Single replacements in a minibinder against a Comamonas DUF4124 protein

The target is a DUF4124 domain-containing protein from Comamonas.

Target sequence: MRKDRCVAALAMVMLASAGASHAQKSPSTTMVYSCVDAGGRRLTADRPIPACADREQQVTMPGGAVRTVGPTYSERERAEQAAQQRREAEERYRANDGKRRERALATRFPTKAAHDAERAEAVDVLRAQIRIVQERRTFLLEDRQKIDQDMEFYKKDPSKAPAPLQARLEGNRRDFKEVDEQIATINEEIKATNLRFDEEAQNLKPYWTPAASK

Starting binder sequence: MSKLEKFLKKERAKLTKDFLKLISDFMEYEEKEGASDEEIEEFEREVRKFIKLFKFLERQIEKAKRK

A model of the two together, with the target as the first chain:
Amino acid sequence: MRKDRCVAALAMVMLASAGASHAQKSPSTTMVYSCVDAGGRRLTADRPIPACADREQQVTMPGGAVRTVGPTYSERERAEQAAQQRREAEERYRANDGKRRERALATRFPTKAAHDAERAEAVDVLRAQIRIVQERRTFLLEDRQKIDQDMEFYKKDPSKAPAPLQARLEGNRRDFKEVDEQIATINEEIKATNLRFDEEAQNLKPYWTPAASK
Amino acid sequence: MSKLEKFLKKERAKLTKDFLKLISDFMEYEEKEGASDEEIEEFEREVRKFIKLFKFLERQIEKAKRK
């Protein structure tokens, strides 16, 4: 393990040494940049030519070697390109994630019947929860009838009812509000569940038709 | 214990009793007839439904214990 790293490290040092020997010369006064601008004029300079920042430029090195330098962009342009690349990468990731999820669903639900059975299970649980909460609501209605009987004695001025009775009434009112909110929440879950299964069924339809399987 | 809490505990006991009967009936059916893969999957769905309802009812009972 360490012997392999030592060999790799020695190889890197040798490459760096060769590069350092080559880099000791600095003939900066003879580099020549050239390009053709948008108007067809050939330009030359001793530094990168701004008029050709959107295109290739040729650089003639001191030893006569010619190289090409790609387009350069301002800091603002680079930031815009980076932002665009991030947006494009996010879009590709979302698309690939969607296809992977679709294939997984198609494997899990090879038929419409299998998908329908799963939907029925999810909805049946939510409907059973509503029935339980509705029975709680019935209990609260019966309790309210008893509270109302006791409050009849204080009909002229309900504020004179005993504190325990007033607390029962307020507790009953609060519990009704909670139960009605809970029923509404579960109904919204049923709607969301059916919407999700509808969307899945549309995406899976091609996998369930014989002509699309190939 | 509040009247609501007592009611909810009675509902939990009924749900549990119904579930134990479901298990007993399925095991007897499997022994006598043999269950298909589809019938086993349906039974597994019923087990999952019971678990979700039992947990929901436990939460309702915990809420009722506050008062």

All structures and binding outcomes described here are computed predictions, not experimental measurements.

Step 1. The F56K mutant has diminished predicted binding relative to the starting design. F56, in the binder's second helix, rests against target Q129, I132 and V133, a largely nonpolar patch that suits an aromatic ring. Lysine keeps no stable contact with the target, and the binder adopts a different pose. A flexible, charged side chain is probably a poor match for this surface. The starting design remains the incumbent.

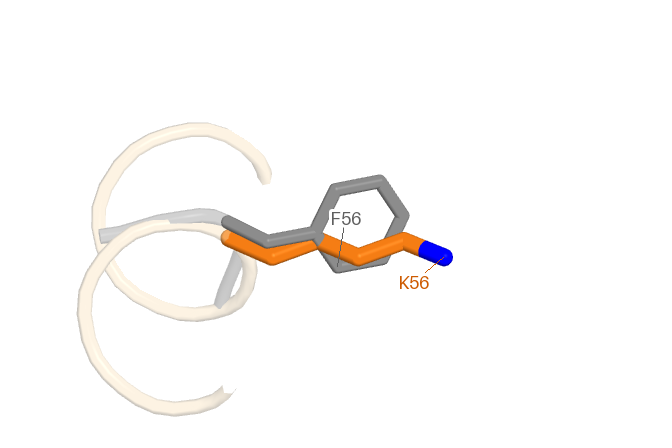
F56K with the old binder laid onto the new pose, the old side chain in gray and the new in orange; target residues, blue in close-ups, are too distant to be drawn here. The close-ups each come from a single predicted structure, whose polar contacts are dashed; the description keeps to bonds found in a majority of the models.

Step 2. With F56D, the binder is expected to bind the target far less avidly. Whereas phenylalanine covers target Q129, I132 and V133, the aspartate variant cannot be placed on the target with confidence. Aspartate is short and its charge is costly to bury, which may explain the loss. The replacement is discarded.

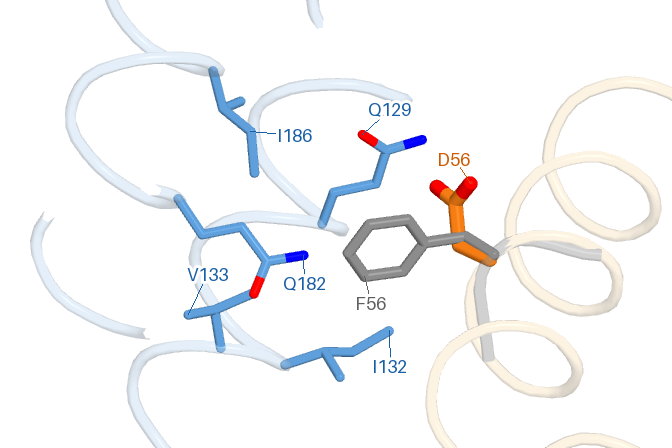
F56D laid onto the earlier design's pose, with target Q129, I132, V133, Q182 and I186.

Step 3. Variant F56N gives a large loss in predicted affinity. Again, no reliable binding arrangement emerges. Because asparagine is neutral, charge alone cannot account for the sensitivity of this position; the missing ring against target I132 and V133 is the likelier common cause. The incumbent keeps F56.

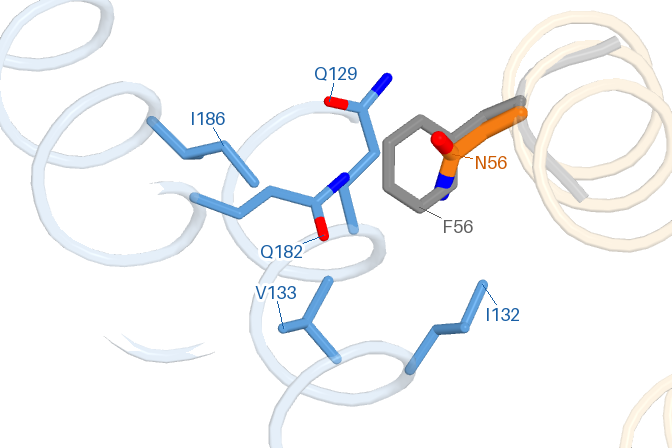
F56N laid onto the earlier design's pose, beside target Q129, I132, V133, Q182 and I186.

Step 4. In the presence of L4E, modelled binding appears enhanced. L4, in the binder's first helix, lies against target R136 and F139. Glutamate instead forms a salt bridge with R136, and the pose shifts. The new carboxylate also sits near the like charge of target D175, but pairing with the arginine seems to outweigh both that repulsion and the lost leucine packing. The L4E variant becomes the incumbent.

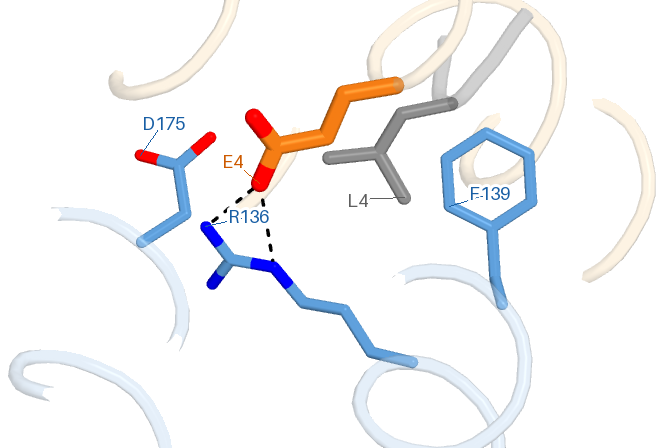
L4E with target R136, F139 and D175.

Step 5. The D25S variant's affinity is estimated to be close to that of the incumbent. Neither aspartate nor serine at this first-helix position makes lasting contact with the target, so the charge removed probably matters little to the interface. The replacement is not carried forward.

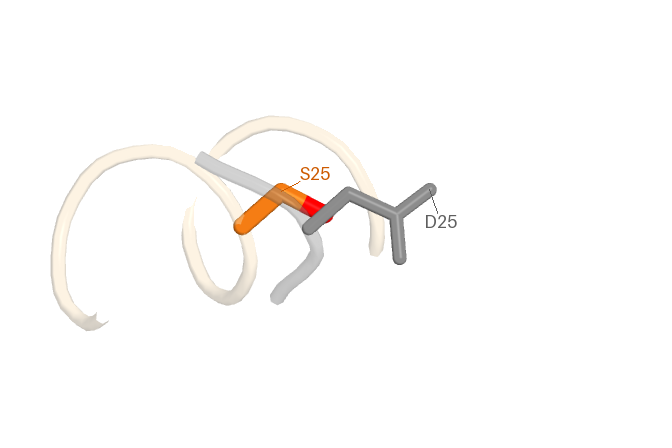
D25S, with no target residue near enough to be drawn.

Step 6. The L15A mutant shows enhanced predicted binding. Position 15, in the binder's first helix, has no steady partner on the target before or after. However, the pose shifts and packing appears elsewhere: binder L8 meets target R136, while binder R45 and R48 meet target A117 and E121, respectively. The smaller, helix-favoring alanine may let the helices settle differently against the target, although no direct contact explains the gain. L15A joins L4E in the incumbent.

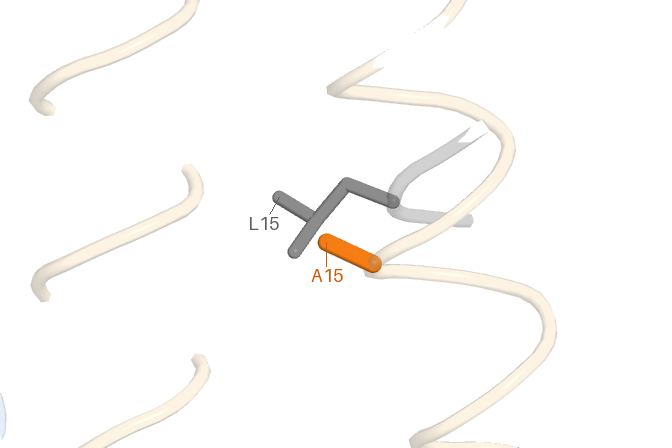
L15A, with no target residue within drawing range.

Step 7. With F56L, the binder is predicted to bind much less avidly. The ring's contacts with target Q129, I132 and V133 give way to a complex with no dependable pose. Leucine is hydrophobic and well suited to helices, so nonpolar character alone seems insufficient here. The patch probably needs the breadth and flat face of an aromatic side chain. The incumbent is unchanged.

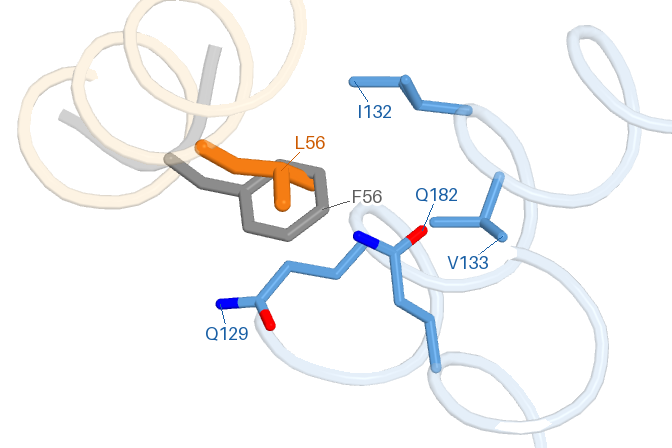
F56L with target Q129, I132, V133 and Q182.

Step 8. Variant K49Y is roughly at parity with the incumbent in predicted affinity. K49, in the binder's second helix, lies along target E121 and V125 and forms a salt bridge with D124. Tyrosine gives up that bridge but packs against E121, D124 and V125, with a backbone hydrogen bond to E121. Meanwhile, binder R48 leaves target E121 to pair with E118, and binder L8 parts from target R136. The gains and losses appear to cancel, and K49 stays.

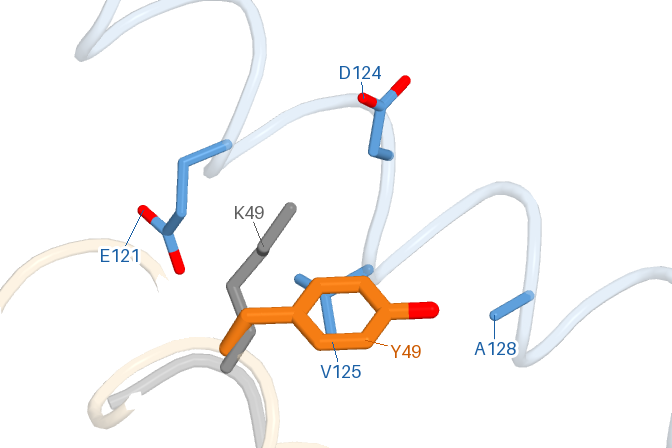
K49Y with target E121, D124, V125 and A128.

Step 9. In the presence of K49G, computed binding appears diminished. Glycine only grazes target E121 and V125 and cannot pair with D124. As with tyrosine, binder R48 switches from target E121 to E118 and binder L8 loses target R136; here R48 also approaches the like-charged target R108. The contrast with tyrosine suggests that position 49 needs a side chain large enough to cover this surface, though glycine's tendency to loosen helices may contribute. The replacement is dropped.

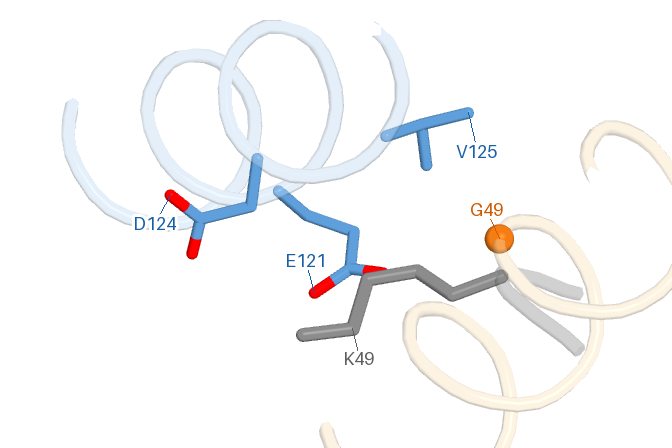
K49G with target E121, D124 and V125.

Step 10. The D37E variant's affinity is estimated to be about the same as the incumbent's. This second-helix replacement keeps the negative charge and adds a methylene group, and neither side chain engages the target consistently. The incumbent retains D37.

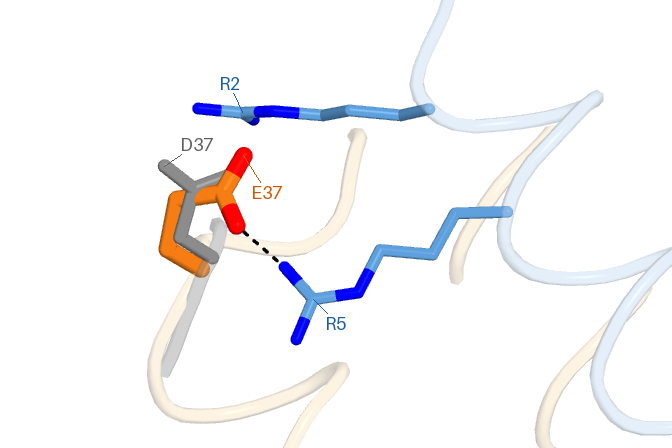
D37E with the old binder laid onto the new pose, showing target R2 and R5.

Step 11. The Q60F mutant has greatly diminished predicted binding. In the incumbent, Q60 of the second helix hydrogen-bonds to target R136 and Q182. Phenylalanine cannot make these bonds and instead leans on target V133 and Q182. The pose shifts, separating binder F7 from target F139, binder L8 from target R136, and binder F56 from target V133. The loss plausibly reflects both the missing hydrogen bonds and a new ring competing with F56 for V133. Q60 is kept.

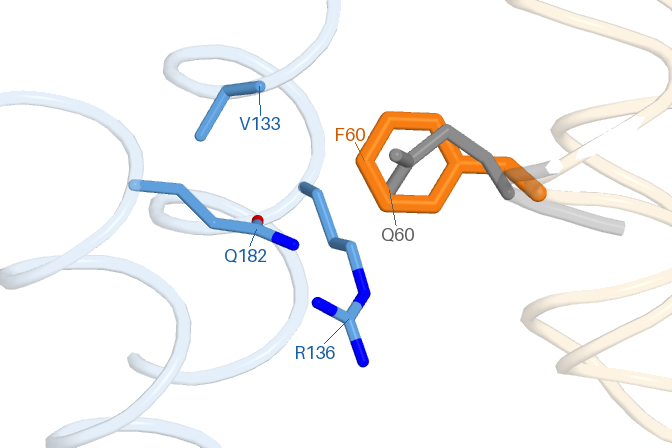
Q60F with target V133, R136 and Q182.

Step 12. With F56W, the binder is expected to bind the target more avidly. Tryptophan preserves the packing against target Q129, I132 and V133 and adds a hydrogen bond to Q129. Its broad indole ring carries an NH group, which likely suits a nonpolar patch with a polar edge. Elsewhere, binder E11 gains contact with target I132, and binder K52 forms a salt bridge with target E121. Binder K3 also moves clear of the like-charged target K146. Binder L8 and Q60 both lose their contacts with target R136, apparently at a tolerable cost. F56W is carried forward with L4E+L15A.

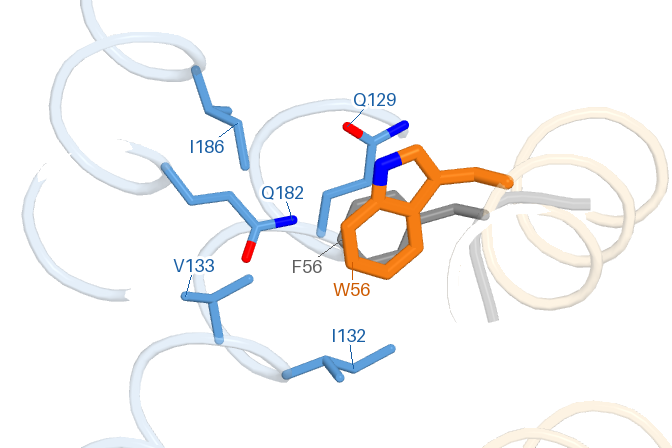
F56W with target Q129, I132, V133, Q182 and I186.

Step 13. Variant F7Y leaves predicted affinity about level. F7, in the binder's first helix, sits against target E135 and R136. Tyrosine keeps those contacts, extends them to target I132 and F139, and hydrogen-bonds to the I132 backbone. The contacts do not explain why these additions bring no benefit. F7 remains in the incumbent.

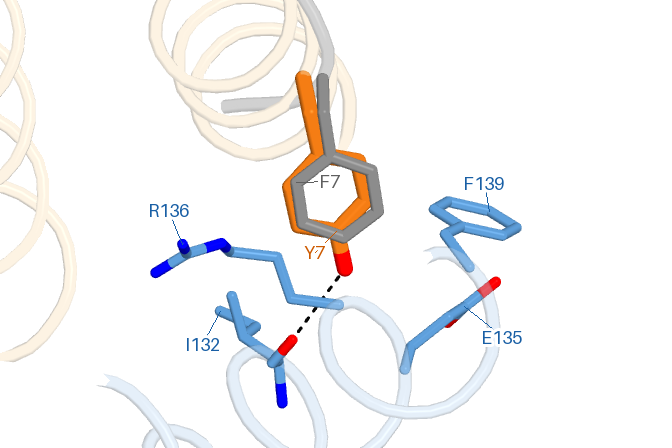
F7Y with target I132, E135, R136 and F139.

Step 14. In the presence of K67N, modelled binding appears essentially unaffected. K67, in the loop that ends the binder, forms a salt bridge with target E178, whereas asparagine finds no regular partner. Separately, binder K49 gains packing against target D124. An ion pair at a chain terminus may be worth little, or the added packing may offset its loss. The replacement is not adopted.

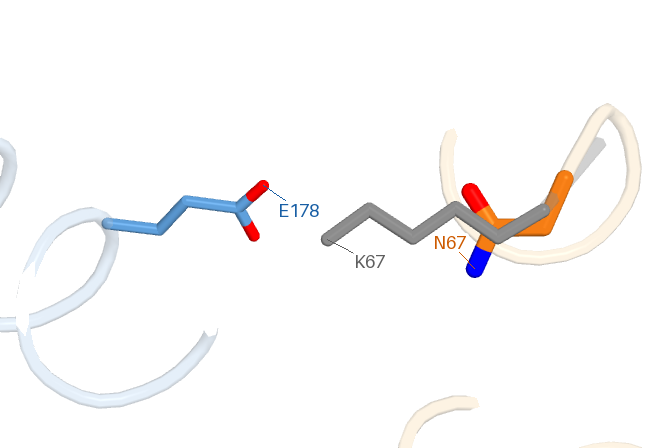
K67N with target E178.

Step 15. The R48L variant's affinity is estimated to be lower than that of the incumbent. R48, in the binder's second helix, both packs against target E121 and forms a salt bridge with it. Leucine, shorter and uncharged, scarcely reaches that residue. This acidic stretch of the target probably favors a long, positively charged partner, and R48 is retained.

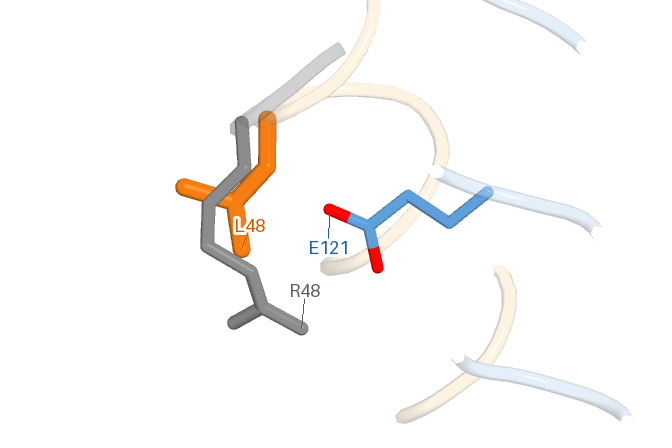
R48L with target E121.

The best design overall is L4E+L15A+F56W. It is predicted to bind far better than the starting design, and its interface is modelled with confidence.

Final binder sequence: MSKEEKFLKKERAKATKDFLKLISDFMEYEEKEGASDEEIEEFEREVRKFIKLFKWLERQIEKAKRK

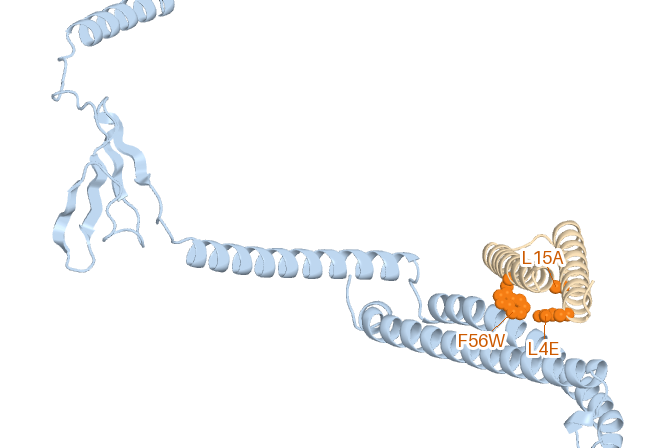
The whole final complex, with the target in pale blue, the binder in pale orange, and the side chains changed by L4E+L15A+F56W as orange spheres.

The predictions favor, above all, a large aromatic side chain at binder position 56, covering target Q129, I132 and V133. Tryptophan fares best among those tried, followed by phenylalanine. Binder L53 and L57 extend this nonpolar face over target A128 and I132, although neither is varied. Nearby, a hydrogen-bonding glutamine at binder position 60, facing target Q182, is strongly preferred to phenylalanine.

Around this center, the predictions favor complementary charge. Glutamate at binder position 4 pairs with target R136, while binder R45, R48, K49 and K52 face the acidic stretch formed by target E118, E121 and D124. Position 48 does better with arginine than with leucine, whereas position 49 accepts either lysine or tyrosine. On the binder's first helix, phenylalanine and tyrosine serve about equally at position 7, and alanine is preferred to leucine at position 15, probably through an indirect effect on the pose. The replacements tried at binder positions 25, 37 and 67 make little difference. The choices to avoid, by these predictions, are a charged, small polar or aliphatic residue at position 56, phenylalanine at 60, glycine at 49 and leucine at 48.